The target is an ArsR-family DNA-binding transcriptional regulator from Euryarchaeota.

Target sequence: MVERPRNDPDLDAIFGALAHPTRRELIEQLAGGPESVGELAEPHDMSLAAVSKHLQVLEDAGLIEVEKDGRVRRCHLEAAPLSDAFGWLTQYRVFWEDRFDALADHLEDDQNDRSRDD

Starting binder sequence: SAAARRRKRAIVLASKDNLRRLFERLERILERMKRVKGRDDREYRRLGVEAVRTKQAMIDGLEEFPRRLAAVR

A model of the two together, with the target as the first chain:
């Protein structure tokens, strides 16, 4: 039975947040340490408002934490949800290996093995 | 043709090998993250970014795979 995990990372939100290249670039910027919203916006050809919307998606997914220091919003990367989500992803390794092996077996060319002609 | 099937099979096996290497890399990244968590925050964040890059490489390979297979003549 599949439930919506309340105490675990929200996998849909995390993978959804990572689906956009701009959001991945923002995460890369934050690896070096906290940055203000203005600093994060500088290398992007986007309005400050547009960058802020991307940061909201990241915050909603738990991938950043935003601290208000007076007038400045400072973003911190939260890497623990990445560790949790990608730990989940590694469980599919065997599934994919099995699928590729099955396809490779199907593509083996041997005239004596014509029983595979379905 | 037999040649086309052999070329397709080579692509399948290469894609499997690439995906296996990326999963192995991801597992190593995650293990290192567990060891540095709470001890080295900068390295923890750096490893998180490497995990994102590794995951994206997996997606890119999986998206490219059917196109490579279909292009074989």
């Amino acid at each position: 039975m599949v439930e919506r995990p309340r105490n675990d990372p929200d996998l849909d939100a995390i993978f959804g947040a990572l689906a956009h290249p701009t959001r991945r670039e923002l995460i890369e910027q934050l690896a070096g340490g906290p940055e203000s919203v203005g600093e994060l916006a500088e290398p992007h050809d986007m309005s400050l408002a547009a960058v802020s919307k991307h940061l909201q998606v990241l915050e909603d997914a738990g991938l950043i934490e935003v601290e208000k220091d007076g007038r400045v919003r400072r973003c911190h990367l939260e890497a623990a949800p990445l560790s949790d989500a990608f730990g989940w992803l590694t469980q599919y390794r065997v599934f994919w290996e099995d699928r590729f092996d099955a396809l490779a077996d199907h593509l083996e060319d041997d005239q004596n093995d014509r029983s595979r002609d379905d | 043709s037999a040649a086309a099937r052999r070329r397709k099979r080579a692509i399948v096996l290469a894609s499997k090998d690439n995906l296996r290497r990326l999963f192995e890399r991801l597992e190593r990244i995650l293990e290192r993250m567990k060891r540095v968590k709470g001890r080295d925050d900068r390295e923890y964040r750096r490893l998180g970014v490497e995990a994102v890059r590794t995951k994206q490489a997996m997606i890119d390979g999986l998206e490219e795979f059917p196109r490579r297979l279909a292009a074989v003549r």

All structures and outcomes here are computed predictions about the binding interface, not measurements.

## Mutant 1

Q: Binder Ser15 rests on target Phe100, and binder Lys37 grazes target Ala80. Do alanine in place of Ser15 and glutamate in place of Lys37 reduce affinity?

A: No, predicted affinity increases, and this becomes the parent sequence. Ala15 keeps its contact, while Glu37 has no lasting partner. Alanine may suit the aromatic ring better than polar serine, though either swap could be responsible.

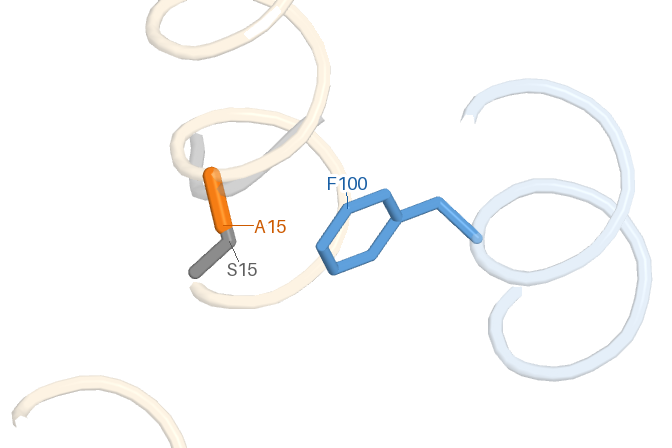
Alanine (orange) in place of Ser15 (gray), beside target Phe100 (blue). Each close-up shows one of several predicted models, with close polar atoms joined by dashes; some don't hold up in repeat predictions, and the text doesn't count them.

## Mutant 2

Q: Binder Lys8 touches target Leu107, while binder Glu27 meets target Thr90 and forms a salt bridge with target Arg93. Do asparagine in place of Lys8 and proline in place of Glu27 improve complementarity?

A: No, predicted binding worsens sharply, so the parent sequence stays. The binder cannot be placed reliably, perhaps because proline disrupts its first helix.

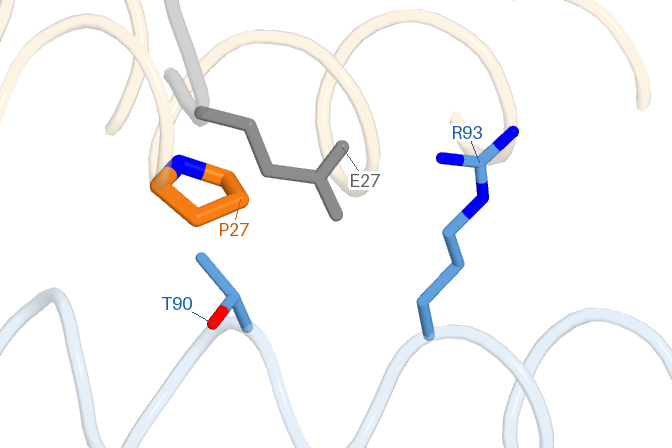
Proline in place of Glu27, overlaid on the parent's pose, with target Thr90 and Arg93.

## Mutant 3

Q: Binder Arg9 hydrogen-bonds to the target's Ala104 backbone, touches its Leu107 and pairs with its Glu108. Binder Glu27 pairs with target Arg93. What verdict would you give asparagine in place of Arg9 and tyrosine in place of Glu27?

A: Unfavourable; modelled binding falls steeply. No dependable complex emerges, plausibly because neither neutral replacement can form a salt bridge.

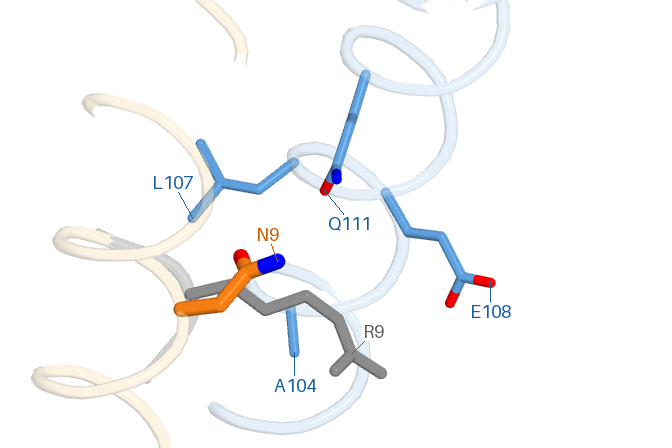
Asparagine in place of Arg9, overlaid on the parent's pose, with target Ala104, Leu107 and Glu108.

## Mutant 4

Q: Binder Arg20 brushes target Arg93 and Glu97, while binder Arg45 hydrogen-bonds to the target's Ala31 backbone and touches its Leu77. Do serine in place of Arg20 and tryptophan in place of Arg45 reduce affinity?

A: Yes, predicted affinity drops greatly. Ser20 hydrogen-bonds to target Glu97, and Trp45 reaches target Ile27, Leu63, Leu77, Ala80 and Leu82. However, the bond to target Ala31 disappears, and binder Phe23 leaves target Leu89 and Trp96, suggesting that local bulk disturbs the fit elsewhere.

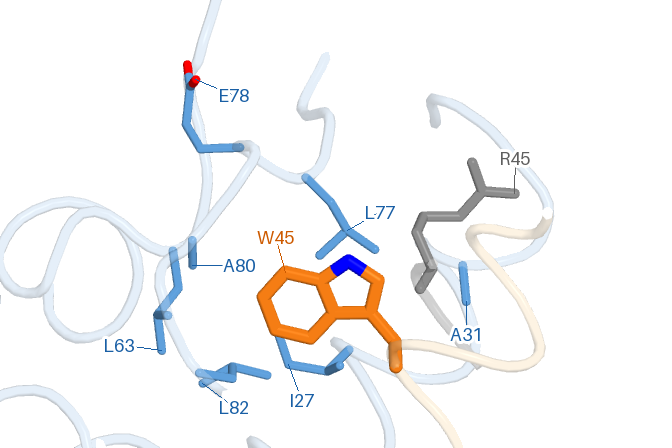
Tryptophan in place of Arg45, among target Ile27, Ala31, Leu63, Leu77 and Leu82.

## Mutant 5

Q: Binder Arg5 touches target Asp110, and binder Lys55 lies against target Leu18 and Phe86, near the target's like-charged Arg24. Do tyrosine in place of Arg5 and isoleucine in place of Lys55 improve complementarity?

A: No, computed binding worsens. Tyr5 adds target Leu107, Gln111 and Arg114, but Ile55 keeps only target Phe86, and binder Arg9 loses its hydrogen bond to target Ala104. The losses may outweigh any relief from repulsion.

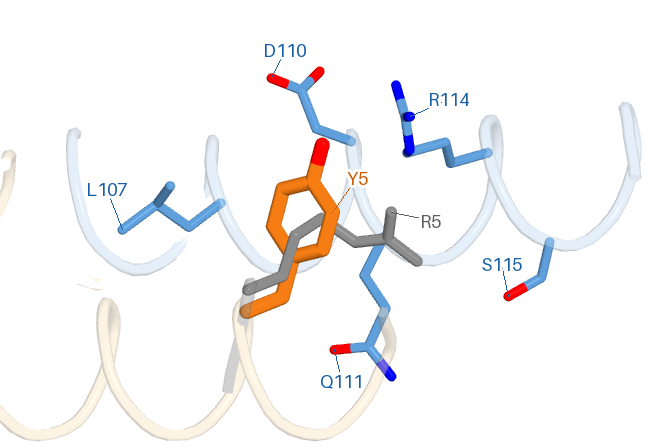
Tyrosine in place of Arg5, with target Leu107, Asp110, Gln111 and Arg114.

## Mutant 6

Q: Binder Lys16 touches target Glu97 and Phe100 and pairs with target Asp101. Binder Ala51 and Lys55 share target Phe86. What verdict would you give arginine in place of Lys16, methionine in place of Ala51 and leucine in place of Lys55?

A: Neutral; predicted binding is about flat, and the parent sequence stays. Arg16 preserves the salt bridge, Met51 adds target Leu82, and Leu55 retains lysine's packing. Losses elsewhere, including binder Arg45's hydrogen bond, may cancel any gain.

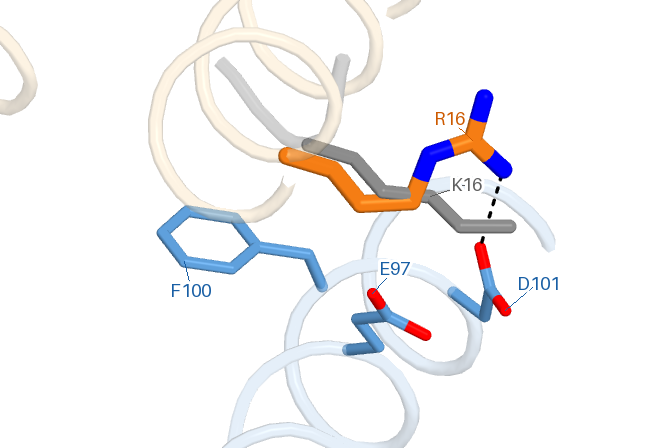
Arginine in place of Lys16, with target Glu97, Phe100 and Asp101.

## Mutant 7

Q: Binder Lys16 pairs with target Asp101, while binder Arg20, one turn along, skims target Arg93 and Glu97. Do threonine in place of Lys16 and lysine in place of Arg20 reduce affinity?

A: Yes, expected affinity plunges, and the binder's placement becomes uncertain. Lys20 conserves charge, so short, neutral Thr16 is the likelier cause, though it is not tested alone.

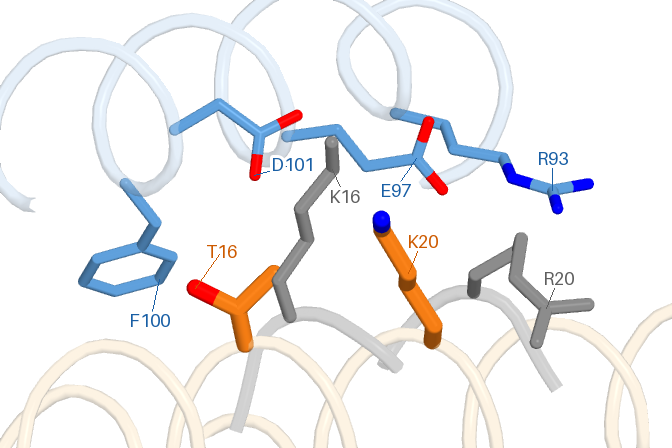
Threonine in place of Lys16 and lysine in place of Arg20, with target Arg93, Glu97, Phe100 and Asp101.

## Mutant 8

Q: Binder Leu13 sits against target Ala104, near binder Lys16's bridge to target Asp101. Do methionine in place of Leu13 and tyrosine in place of Lys16 improve complementarity?

A: No, modelled binding is much worse. There is no trustworthy arrangement to inspect, but losing the positive charge at binder position 16 is again a plausible cause.

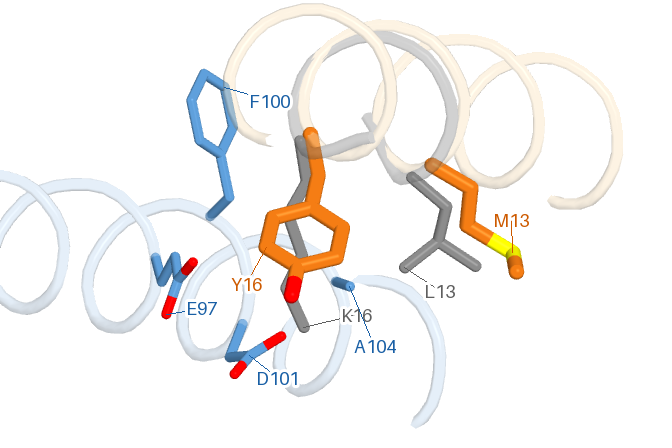
Tyrosine in place of Lys16 and methionine in place of Leu13, overlaid on the parent's pose, with target Phe100, Asp101 and Ala104.

## Mutant 9

Q: Binder Phe23 nestles among target Leu89, Thr90, Arg93 and Trp96. Binder Arg53 pairs with target Glu28, and binder Phe65 meets target Phe100 and Leu103. What verdict would you give arginine in place of Phe23, aspartate in place of Arg53 and leucine in place of Phe65?

A: Unfavourable; predicted binding drops severely, with no reliable docking. Repulsion may contribute, since Arg23 would face target Arg93 and Asp53 would face target Glu28. Both aromatic rings are also gone.

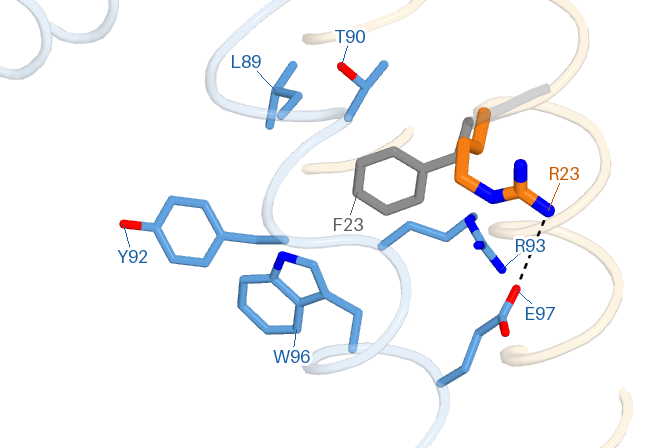
Arginine in place of Phe23, with target Leu89, Thr90, Arg93 and Trp96.

## Mutant 10

Q: Binder Tyr44 covers target Ala79 and Ala80, and binder Lys55 meets target Leu18 and Phe86 near target Arg24. Do phenylalanine in place of Tyr44 and tyrosine in place of Lys55 reduce affinity?

A: No, predicted affinity rises, and both swaps join the parent sequence. Phe44 keeps the same partners, while Tyr55 lies against target Phe15, Phe86 and Leu89. An uncharged ring may suit this hydrophobic patch, although Phe44 could share the credit.

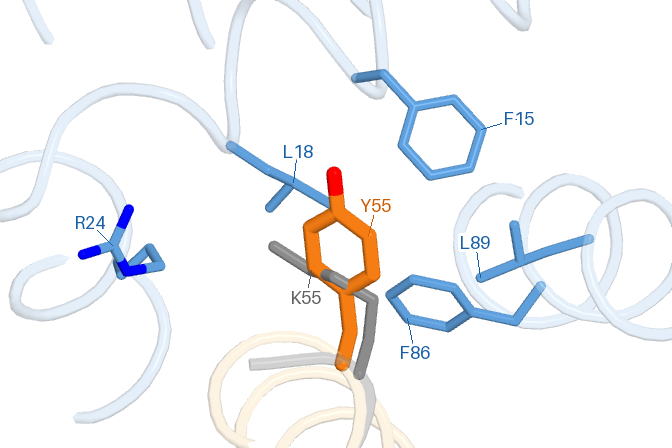
Tyrosine in place of Lys55, with target Phe15, Leu18, Arg24, Phe86 and Leu89.

## Mutant 11

Q: In the binder's second helix, Gly48 grazes target Ala79 and Leu82, while binder Ile59 and Pro66 have no consistent target partners. Do alanine in place of Gly48, valine in place of Ile59 and glycine in place of Pro66 improve complementarity?

A: Yes, computed binding improves, and all three enter the parent sequence. Their contacts hardly change and do not explain the gain. Adding alanine or removing proline may steady the helix.

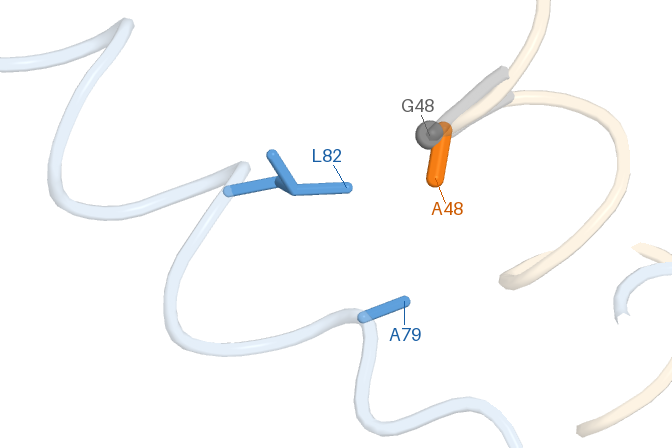
Alanine in place of Gly48, with target Ala79 and Leu82.

## Mutant 12

Q: Binder Arg5 now only brushes target Leu107, Asp110 and Gln111, and binder Leu62 touches target Phe100. What verdict would you give lysine in place of Arg5 and tyrosine in place of Leu62?

A: Neutral; expected binding is roughly level, and neither swap is kept. Lys5 settles against target Leu107 and Asp110, and Tyr62 still meets target Phe100. Conserved charge and similar packing probably explain the tolerance.

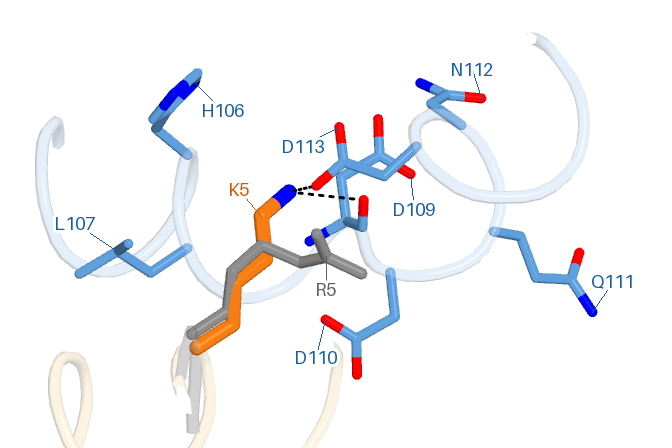
Lysine in place of Arg5, with target Leu107, Asp110 and Gln111.

## Mutant 13

Q: Binder Lys16 pairs with target Asp101, binder Leu26 touches target Phe86 and Thr90, and binder Phe44 covers target Ala79 and Ala80. Do arginine in place of Lys16, methionine in place of Leu26 and leucine in place of Phe44 reduce affinity?

A: No, predicted affinity seems steady, and the parent sequence stays. Arg16 and Met26 keep the existing partners, while Leu44 gives up target Ala80. Preserving charge and hydrophobic character appears sufficient here.

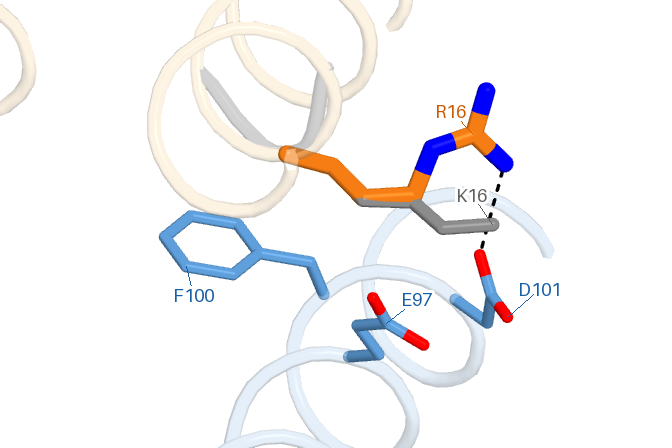
Arginine in place of Lys16, beside target Glu97, Phe100 and Asp101.

## Mutant 14

Q: Binder Leu26 leans on target Phe86 and Thr90, and binder Met58 just reaches target Leu89. Do alanine in place of Leu26 and tyrosine in place of Met58 improve complementarity?

A: No, modelled binding worsens greatly. Tyr58 hydrogen-bonds to target Trp96, but Ala26 loses target Phe86 and only skims target Thr90. Alanine may leave a gap, or tyrosine may crowd its neighbours.

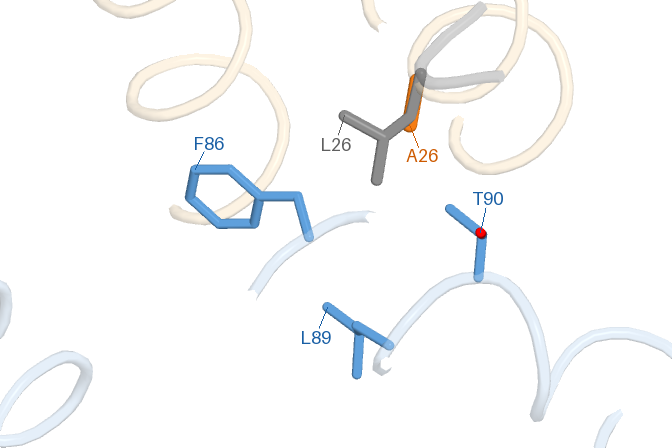
Alanine in place of Leu26, with target Phe86, Leu89 and Thr90.

## Mutant 15

Q: Binder Met33 touches target Ser83, and binder Tyr55 now contacts target Phe15, Leu18, Phe86 and Leu89. What verdict would you give arginine in place of Met33 and phenylalanine in place of Tyr55?

A: Unfavourable; predicted binding goes far down. Arg33 still meets target Ser83, and Phe55 loses only target Leu18, so contacts hardly explain so large a fall. Either the added charge or the missing hydroxyl could matter.

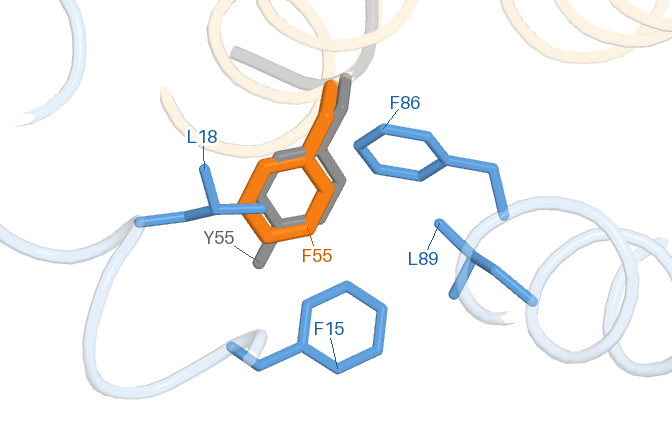
Phenylalanine in place of Tyr55, with target Phe15, Leu18, Phe86 and Leu89.

## Mutant 16

Q: Binder Lys16 and Glu27 pair with target Asp101 and Arg93 respectively, and binder Leu19 touches target Trp96 and Phe100. Do isoleucine in place of Lys16, methionine in place of Leu19 and aspartate in place of Glu27 reduce affinity?

A: Yes, computed affinity decreases. Asp27 keeps its salt bridge, but Ile16 cannot form one, and Met19 merely grazes target Phe100. Lost charge pairing and looser packing may both contribute.

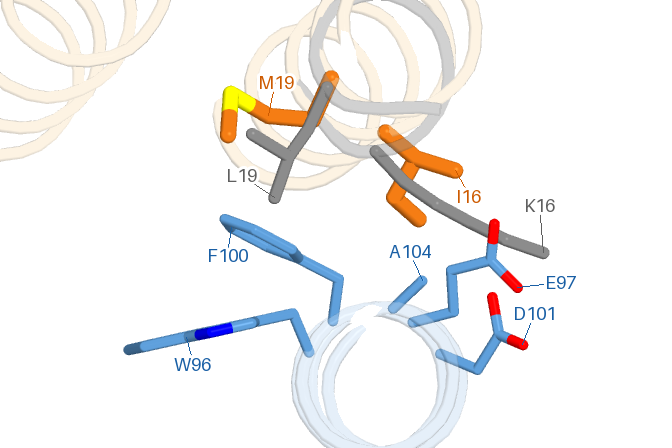
Isoleucine in place of Lys16 and methionine in place of Leu19, with target Trp96, Phe100 and Asp101.

## What this target wants

The best design is mutant 11, predicted to bind far better than the starting binder. It carries Ala15, Glu37, Phe44, Ala48, Tyr55, Val59 and Gly66.

Final sequence: SAAARRRKRAIVLAAKDNLRRLFERLERILERMKRVEGRDDREFRRLAVEAVRTYQAMVDGLEEFGRRLAAVR

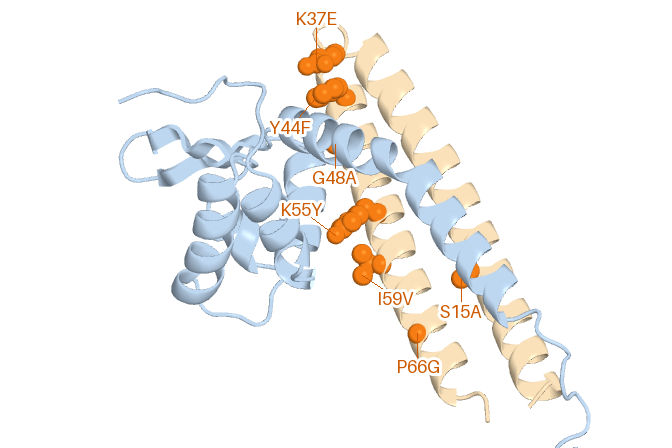
The final complex, with the target pale blue, the binder pale orange and the changed side chains as orange spheres.

The predictions favour a hydrophobic binder face: Val12, Ala15, Leu19, Leu62 and Phe65 around target Phe100, binder Phe23 against target Trp96, and binder Leu26, Leu30, Val52 and Tyr55 around target Phe86. They also favour complementary charges, with binder Arg9, Lys16 (or arginine), Glu27 and Arg53 facing target Glu108, Asp101, Arg93 and Glu28 respectively. Binder Arg45 and Gln56 add hydrogen bonds to the target's Ala31 backbone and Arg24.

Because the swaps come in groups, individual blame is inferred. Still, the predictions argue against removing the binder's salt bridges, putting proline in its first helix, charging positions 23 or 33, shrinking Leu26, placing tryptophan at 45, or assuming that phenylalanine can stand in for Tyr55.